# Reading a nanobody's interface with a bacterial DNA-binding protein

The surface our nanobody covers, on a DNA-binding protein from Pseudomonadota, is assembled from helices, strands and loops. Phenylalanines, prolines, a methionine and a leucine give it an oily character, while several acidic and basic side chains add charge.

The target's sequence is: MNKAILINTEMIERDLFERHGPMISDDALRIALGYRSMDAFRQALTRKTVPIPIFSVENRRGKYALVKDLAFWLAKQRNESIQ

The starting nanobody, our first lead, is: EVQLLESGGGEVQPGGSLRLSCAASGFTYWILYMSWYRQAPGKQREWVSTIDDSGILTYAESVKGRFTISRDNAKNTLYLQMSSLRAEDTAVYYCAAIVLIGYSDYGNQSRLSAYWGQGTLVTVKP

The two are predicted to dock like this:
């Protein structure tokens, strides 16, 4: 594991947790993942191209991700873009 | 089956205190996080506080020093002790849990689910 990714993950997670707690959903999640619209996000869900695990609340609408998973993915994107 | 039931809401004067409870029942999975959220009229639901499965406590900046989250594992109950209450703390308070239900067959990814309670109303009088 690249140590820069781990350090950046902890920093990103702290910021996301302050705003969202342990889970993030719907429009905030779409924006963090970089989808232009909710329709684009829903299409990616249907195509199974969303890059992190997505889960649902029992008997409720909405798509959720764990902030820890999102933070790790974001840290990886930042590290790869430095190239 | 799985239930989160909040109680302890009510009306209180500014500067007052309340203790919210969230009784958890029917859980058969490992609970990763238990959290309090709140939603004021006309606003989006916002995170308040979380206790994780290692006992680490976290708080939104707006409630630090005034609210304390705790858990009684023997009673399977989450608490939120609120003090120095202000008018802006008026909201419906929700208990939430995130649980681990398994792992994916191919990537070792966690399979998660979440549960919400129905909420308890806290009103801080003007």
């Amino acid at each position: 594991m690249n140590k820069a990714i781990l350090i950046n993950t902890e920093m990103i997670e702290r910021d996301l947790f302050e705003r969202h707690g342990p889970m993030i959903s719907d429009d905030a999640l779409r924006i963090a993942l970089g989808y232009r619209s909710m329709d684009a996000f829903r299409q990616a869900l249907t195509r199974k191209t969303v890059p992190i695990p997505i889960f649902s609340v029992e008997n409720r609408r909405g798509k959720y991700a764990l902030v820890k998973d999102l933070a790790f993915w974001l840290a990886k994107q930042r590290n790869e873009s430095i190239q | 089956e799985v239930q989160l039931l909040e109680s302890g809401g009510g009306e209180v004067q500014p500067g007052g205190s309340l203790r919210l409870s969230c009784a958890a029942s029917g859980f058969t999975y490992w609970i990763l996080y238990m959290s309090w959220y709140r939603q004021a009229p006309g606003k989006q639901r916002e995170w308040v506080s979380t206790i994780d499965d290692s006992g680490i406590l976290t708080y939104a900046e707006s409630v630090k020093g005034r609210f304390t989250i705790s858990r009684d594992n023997a009673k399977n109950t989450l608490y939120l002790q609120m003090s120095s209450l202000r008018a802006e703390d008026t909201a419906v308070y929700y208990c939430a849990a995130i649980v681990l239900i398994g792992y994916s067959d191919y990537g070792n990814q966690s399979r998660l689910s979440a549960y919400w309670g129905q909420g308890t109303l806290v009103t801080v009088k003007p």

Every structure and outcome here is a model's prediction, and experiments might show otherwise. Residues are numbered sequentially along each chain, without an antibody numbering scheme. Each trial changes the binder and is compared with the current lead, the best design so far.

## Trial 1: Tyr33Glu and Ile98Gln

The binder's Tyr33, in CDR1, rests against the target's Phe17, Pro22 and Leu66. Ile98, in CDR3, meets the target's Pro22, Met23 and Leu66. How does binding shift, if at all, with Tyr33Glu and Ile98Gln together?

Predicted binding shifts sharply downward, and no reliable pose emerges. Polar side chains probably suit this oily patch poorly, though we cannot divide the blame between the two changes.

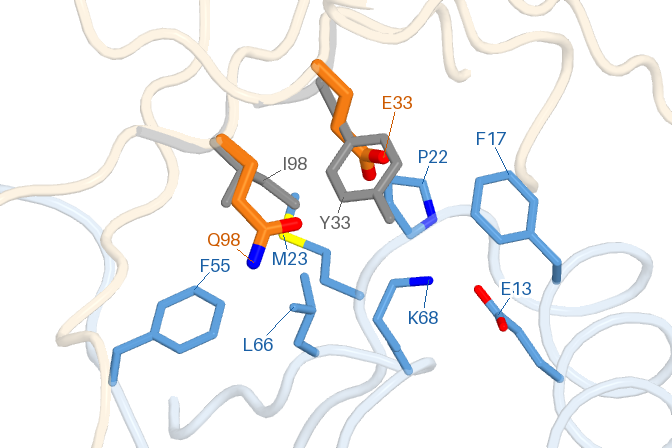
Tyr33Glu and Ile98Gln are laid onto the earlier pose near target Phe17, Pro22, Met23 and Leu66, with old side chains gray, new ones orange and target residues blue. Here and below, any dashes link polar atoms that lie close in one sampled model; the text goes by what most predictions agree on, which may be fewer bonds.

## Trial 2: Ile98Phe

Ile98Phe puts an aromatic ring where isoleucine meets the target's Pro22, Met23 and Leu66. How would you sum up the consequence?

Greatly reduced binding is predicted, and the nanobody cannot be placed with confidence. Both residues are hydrophobic, so shape is the likely problem: a flat ring may not fit where a compact, branched chain does.

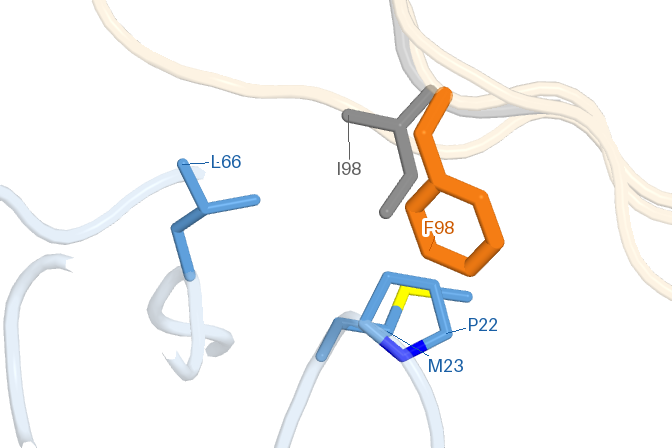
Ile98Phe is overlaid on the earlier pose beside target Pro22, Met23 and Leu66.

## Trial 3: Leu112Tyr

Further along CDR3, Leu112 lies against the target's Phe55 and Leu66. Does Leu112Tyr retain, exceed or fall short of the current lead's binding?

It exceeds it in the prediction and becomes the current lead. Tyrosine keeps both contacts, reaches the target's Pro53 and hydrogen-bonds to its Asp69. The broader packing, the hydroxyl's bond or both could account for the gain.

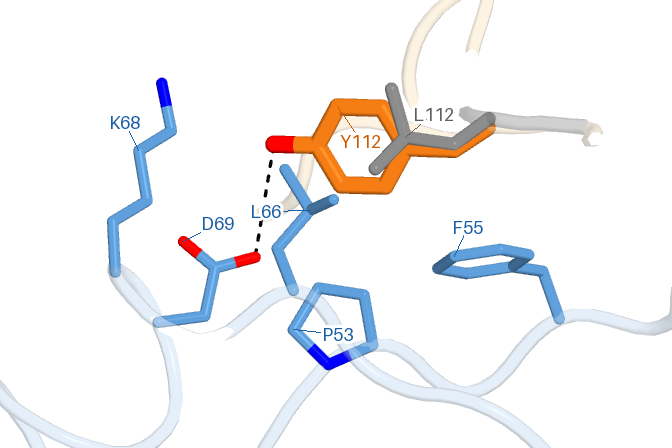
Leu112Tyr is shown with target Pro53, Phe55, Leu66 and Asp69.

## Trial 4: Ser35Asp

Ser35, in CDR1, only grazes the target's Pro22. Is the Ser35Asp variant a stronger binder than the current lead?

No, it is predicted to be far weaker, with no dependable pose. Burying a charge beside a nonpolar proline would cost aspartate its surrounding water, which may explain the loss.

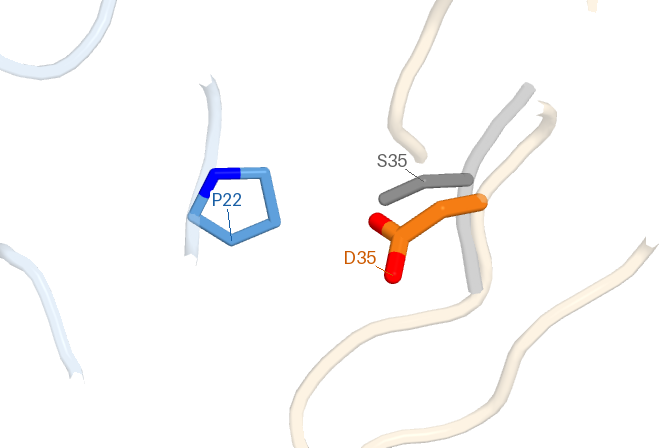
Ser35Asp appears beside target Pro22.

## Trial 5: Thr58Tyr

In CDR2, the binder's Thr58 makes only glancing contact with the target's Phe17. Is Thr58Tyr likely to harm binding?

No, it is predicted to be about neutral, and the current lead stays. The new ring does settle against Phe17, but that extra packing apparently brings no net benefit.

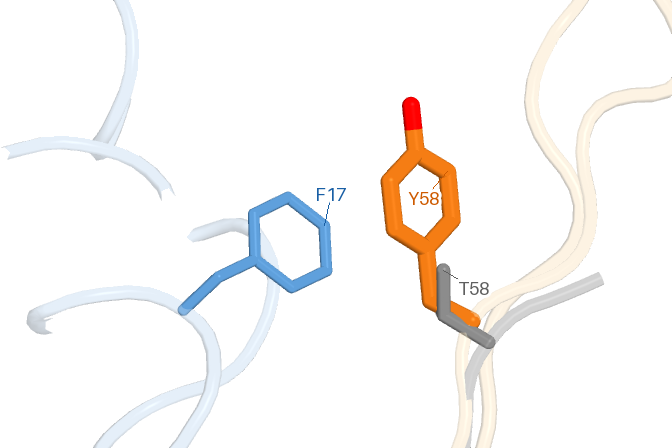
Thr58Tyr is drawn with target Phe17.

## Trial 6: Tyr112Ile

The binder's Tyr112 covers the target's Pro53, Phe55 and Leu66 and bonds to its Asp69. True or false: Tyr112Ile would outperform the current lead?

False, it is predicted to underperform. Isoleucine keeps Phe55 and Leu66 but loses Pro53 and Asp69, suggesting that, like leucine, it lacks the reach. Elsewhere, binder Thr50 gains contact with target Pro22, and binder Glu61 no longer sits close to the like-charged target Glu18, but these shifts do not compensate.

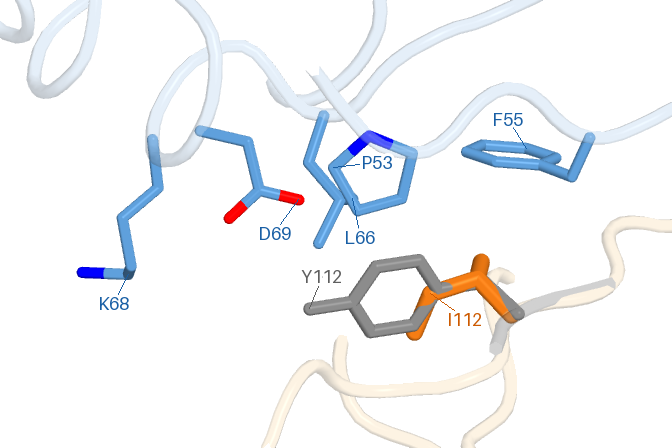
Tyr112Ile is shown among target Pro53, Phe55, Leu66 and Asp69.

## Trial 7: Ser35Leu

Return to the binder's Ser35 and its faint contact with the target's Pro22. Which way, if either, does binding move with Ser35Leu?

Predicted binding moves downward. Leucine presses against Pro22, as does the binder's Trp47 now, so the contacts alone do not explain the loss. Taken with aspartate, it suggests a site that prefers a small, uncharged residue.

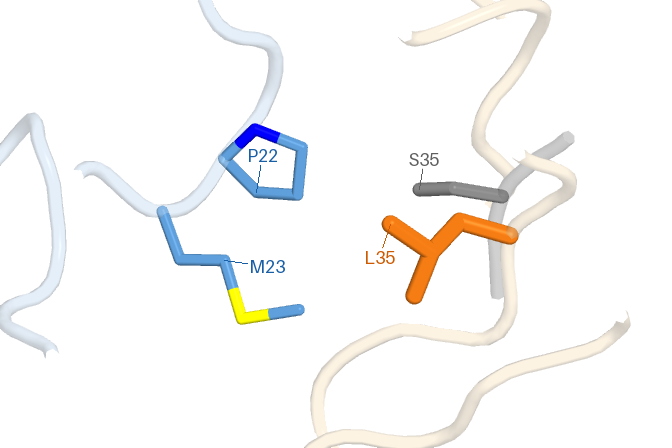
Ser35Leu appears with target Pro22 and Met23.

## Trial 8: Tyr112Asp

Tyr112Asp substitutes a short acid for the tyrosine that touches the target's Pro53, Phe55, Leu66 and Asp69. What, in brief, is the consequence?

Predicted binding is greatly reduced, and no convincing complex forms. Aspartate probably gives up the hydrophobic packing while bringing a negative charge near Asp69.

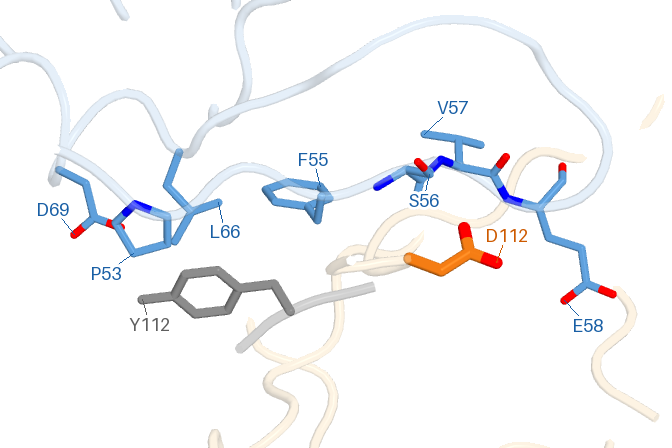
Tyr112Asp is laid onto the earlier pose near target Pro53, Phe55, Leu66 and Asp69.

## Trial 9: Tyr115Phe

Tyr115, in CDR3, leans on the target's Glu58. Does Tyr115Phe, which removes the hydroxyl, match, beat or trail the current lead?

It roughly matches it in predicted binding, so tyrosine stays. Phenylalanine leans on Glu58 too, which suggests that the ring supplies this contact and the hydroxyl adds little.

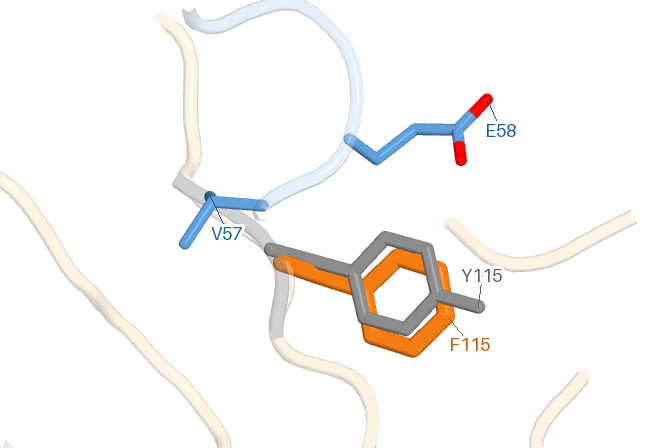
Tyr115Phe is drawn beside target Val57 and Glu58.

## Trial 10: Tyr59Gln and Tyr115Ile

Tyr59, in CDR2, just brushes the target's Glu18, while binder Tyr115 rests on target Glu58. Do Tyr59Gln and Tyr115Ile together make a stronger binder?

No, the prediction is a weaker one. Gln59 still brushes Glu18, but Ile115 has no lasting contact with the target. Binder Tyr112 also loses its bond to target Asp69, while binder Tyr37 gains packing against target Met23. Losing the ring at 115 is a plausible cause, though neither change is tested alone.

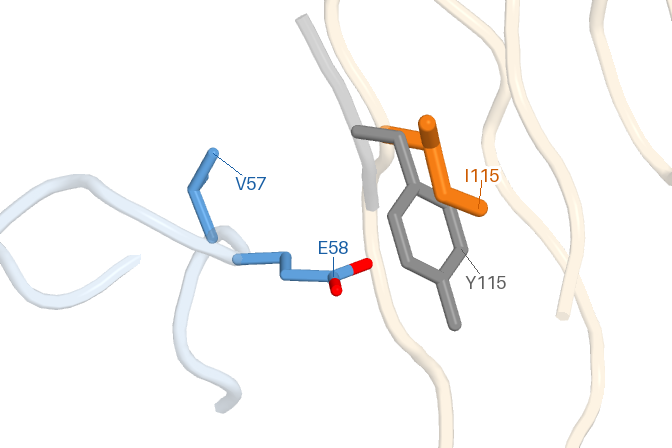
Tyr115Ile is shown with target Val57 and Glu58.

## Trial 11: Gln109Arg and Ser110Pro

In CDR3, Gln109 sits against the target's Pro53, which neighbouring Ser110 scarcely reaches. Are Gln109Arg and Ser110Pro together likely to be harmful?

No, they are predicted to be beneficial, and both enter the current lead. Arg109 keeps the Pro53 contact and hydrogen-bonds to the backbone of the target's Val50 and Ile52, while Pro110 nestles against Pro53. Arginine is well suited to reaching backbone carbonyls, and proline may steady the binder's loop, but this trial cannot separate their effects. The gain comes even though binder Tyr112 loses its bond to target Asp69.

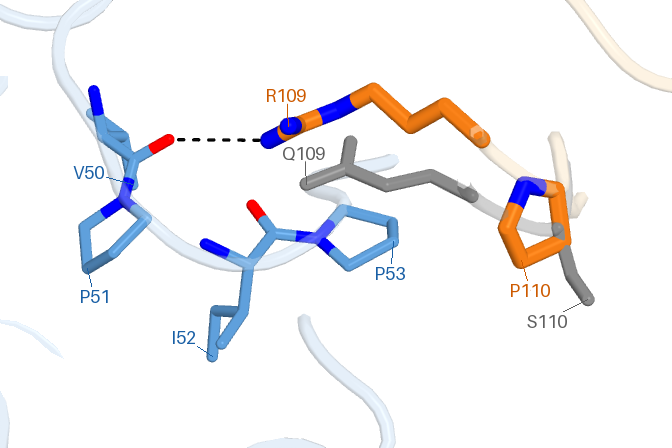
Gln109Arg and Ser110Pro appear along target Val50, Pro51, Ile52 and Pro53.

## Trial 12: Tyr33Phe

The binder's Tyr33 still contacts the target's Phe17, Pro22 and Leu66. Is it true that Tyr33Phe would outperform the current lead?

No, it underperforms in the model. Phenylalanine keeps Phe17 and Pro22 but loses Leu66, so the hydroxyl may provide the length needed to span this patch. Notice that the same substitution is about neutral at binder position 115.

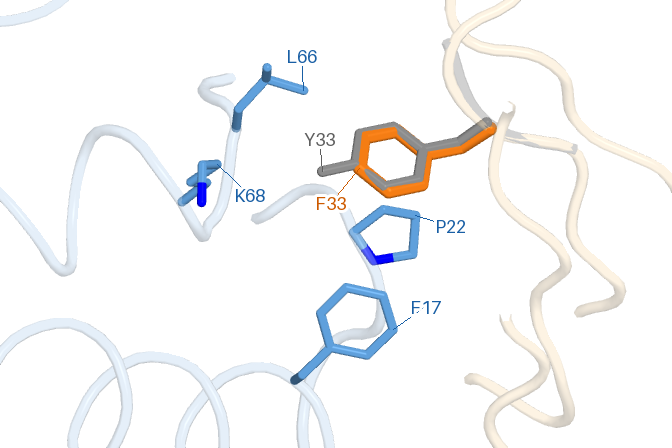
Tyr33Phe is drawn with target Phe17, Pro22, Leu66 and Lys68.

## Trial 13: Ile98Trp

Consider again the binder's Ile98, set against the target's Pro22, Met23 and Leu66. Can you tell how binding shifts, if at all, with Ile98Trp?

It is predicted to drop steeply, leaving no trustworthy pose. As with phenylalanine, a bulky ring probably overfills the space.

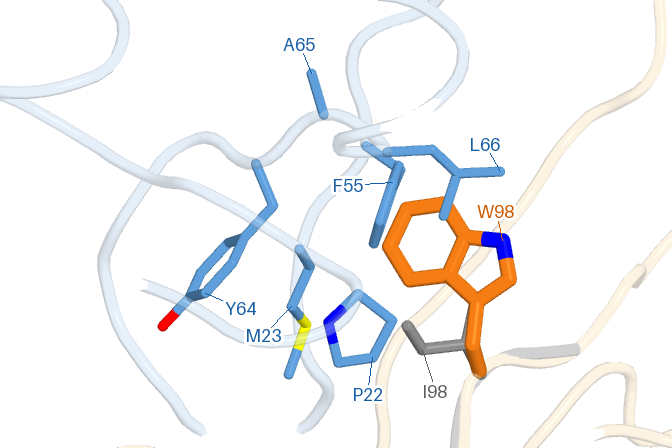
Ile98Trp is overlaid on the earlier pose near target Pro22, Met23, Phe55 and Leu66.

## Trial 14: Thr58Arg

Thr58Arg places a long, positive side chain where threonine skims the target's Phe17. How would you summarise the effect?

Enhanced binding is predicted, and Arg58 joins the current lead. It lies along Phe17 and forms a salt bridge with the target's Glu13. Since tyrosine also packs there without benefit, the charge pairing is the likelier source of the gain.

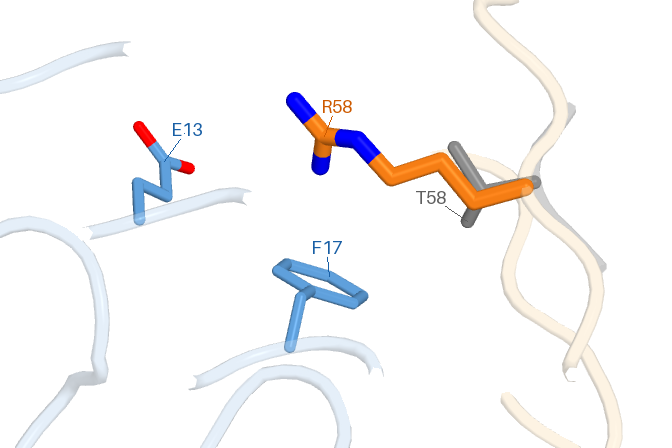
Thr58Arg is shown with target Glu13 and Phe17.

## Trial 15: Ile98Trp alongside Arg58

With Arg58 in the binder, Ile98 still meets the target's Pro22, Met23 and Leu66. Does Ile98Trp now retain, exceed or fall short of the current lead's binding?

It falls far short in the prediction, again without a reliable pose. A salt bridge elsewhere apparently cannot make up for a poor fit here.

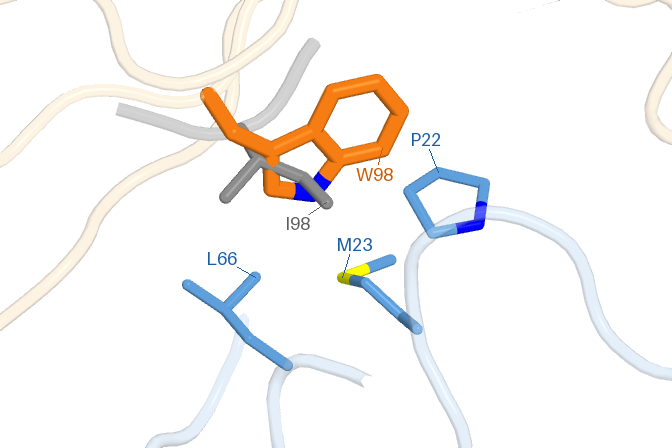
Ile98Trp appears beside target Pro22, Met23 and Leu66.

## Trial 16: Pro110Ala

The binder's Pro110 rests against the target's Pro53. Does Pro110Ala give a stronger binder than the current lead?

No, the two are predicted to be about equivalent, and proline stays. Alanine hardly reaches Pro53, so proline's packing and rigidity seem dispensable. That points to Arg109 as the main contributor to their joint gain.

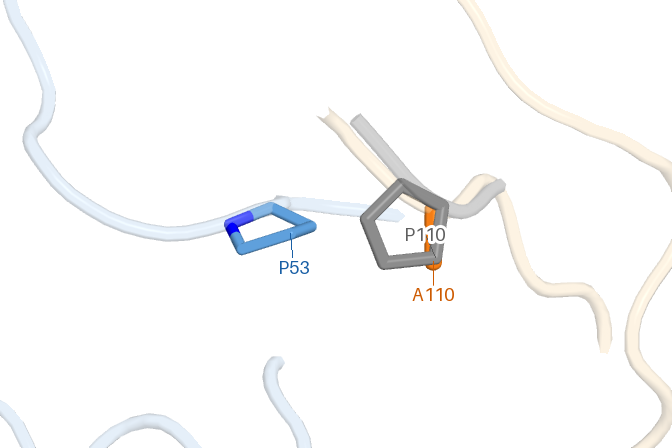
Pro110Ala is drawn next to target Pro53.

## Trial 17: Arg58Tyr

The binder's Arg58 pairs with the target's Glu13 and lies along its Phe17. Is Arg58Tyr likely to harm binding?

Yes, it is predicted to be harmful, so arginine stays. Tyrosine preserves the Phe17 contact but loses the salt bridge, supporting the idea that charge is what this position rewards.

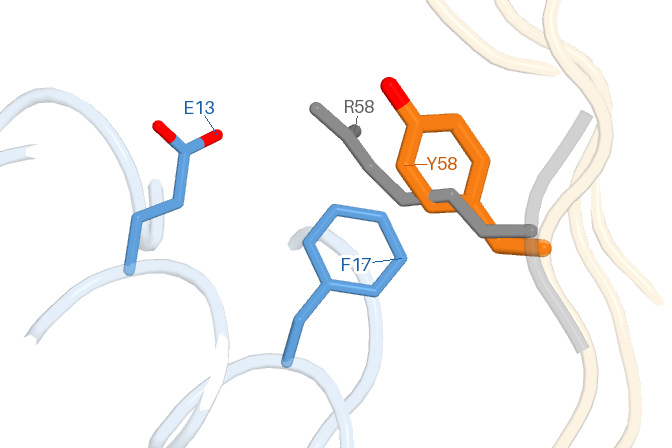
Arg58Tyr is shown with target Glu13 and Phe17.

## What this target wants from a binder

The best design of the series carries Thr58Arg, Gln109Arg, Ser110Pro and Leu112Tyr. It is predicted to bind far better than the starting nanobody, and its interface is modelled with confidence.

Its sequence is: EVQLLESGGGEVQPGGSLRLSCAASGFTYWILYMSWYRQAPGKQREWVSTIDDSGILRYAESVKGRFTISRDNAKNTLYLQMSSLRAEDTAVYYCAAIVLIGYSDYGNRPRYSAYWGQGTLVTVKP

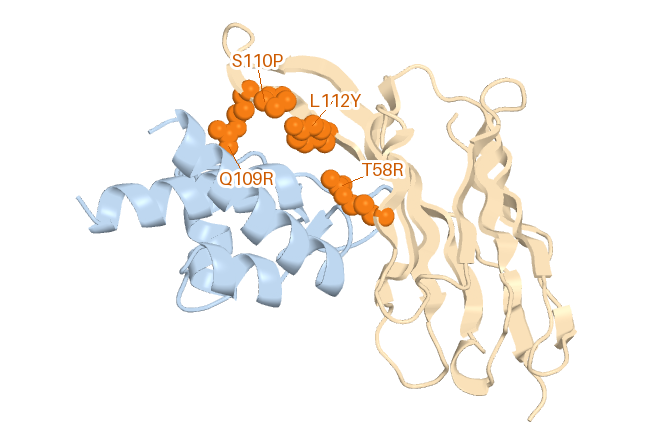
The final complex shows the target in pale blue and the binder in pale orange, with side chains that differ from the start as orange spheres.

The predictions favor closely fitted packing over the target's Phe17, Pro22, Met23 and Leu66, with tyrosine at binder position 33 and compact isoleucine at 98. Nearby, position 35 does best with a small serine. Tyrosine at 112 extends the packing across the target's Pro53, Phe55 and Leu66, although its bond to Asp69 is absent from the final model.

They also favor arginines with specific partners: binder Arg58 with target Glu13, and binder Arg109 with the backbone of target Val50 and Ile52. Binder position 110 accepts proline or alanine, and 115 accepts tyrosine or phenylalanine.

The binder's Trp47 and Trp116 add further packing, while its Tyr37 and Ala114 hydrogen-bond to the backbone of target His20 and Glu58, respectively. These positions are never varied, so their preferences remain unknown.

The predictions argue against aromatic bulk at binder position 98, aspartate or leucine at 35, removing the hydroxyl at 33, and shorter side chains at 112. The largest predicted losses come from variants that put a ring at 98 or bring an acidic residue onto the target's oily surface.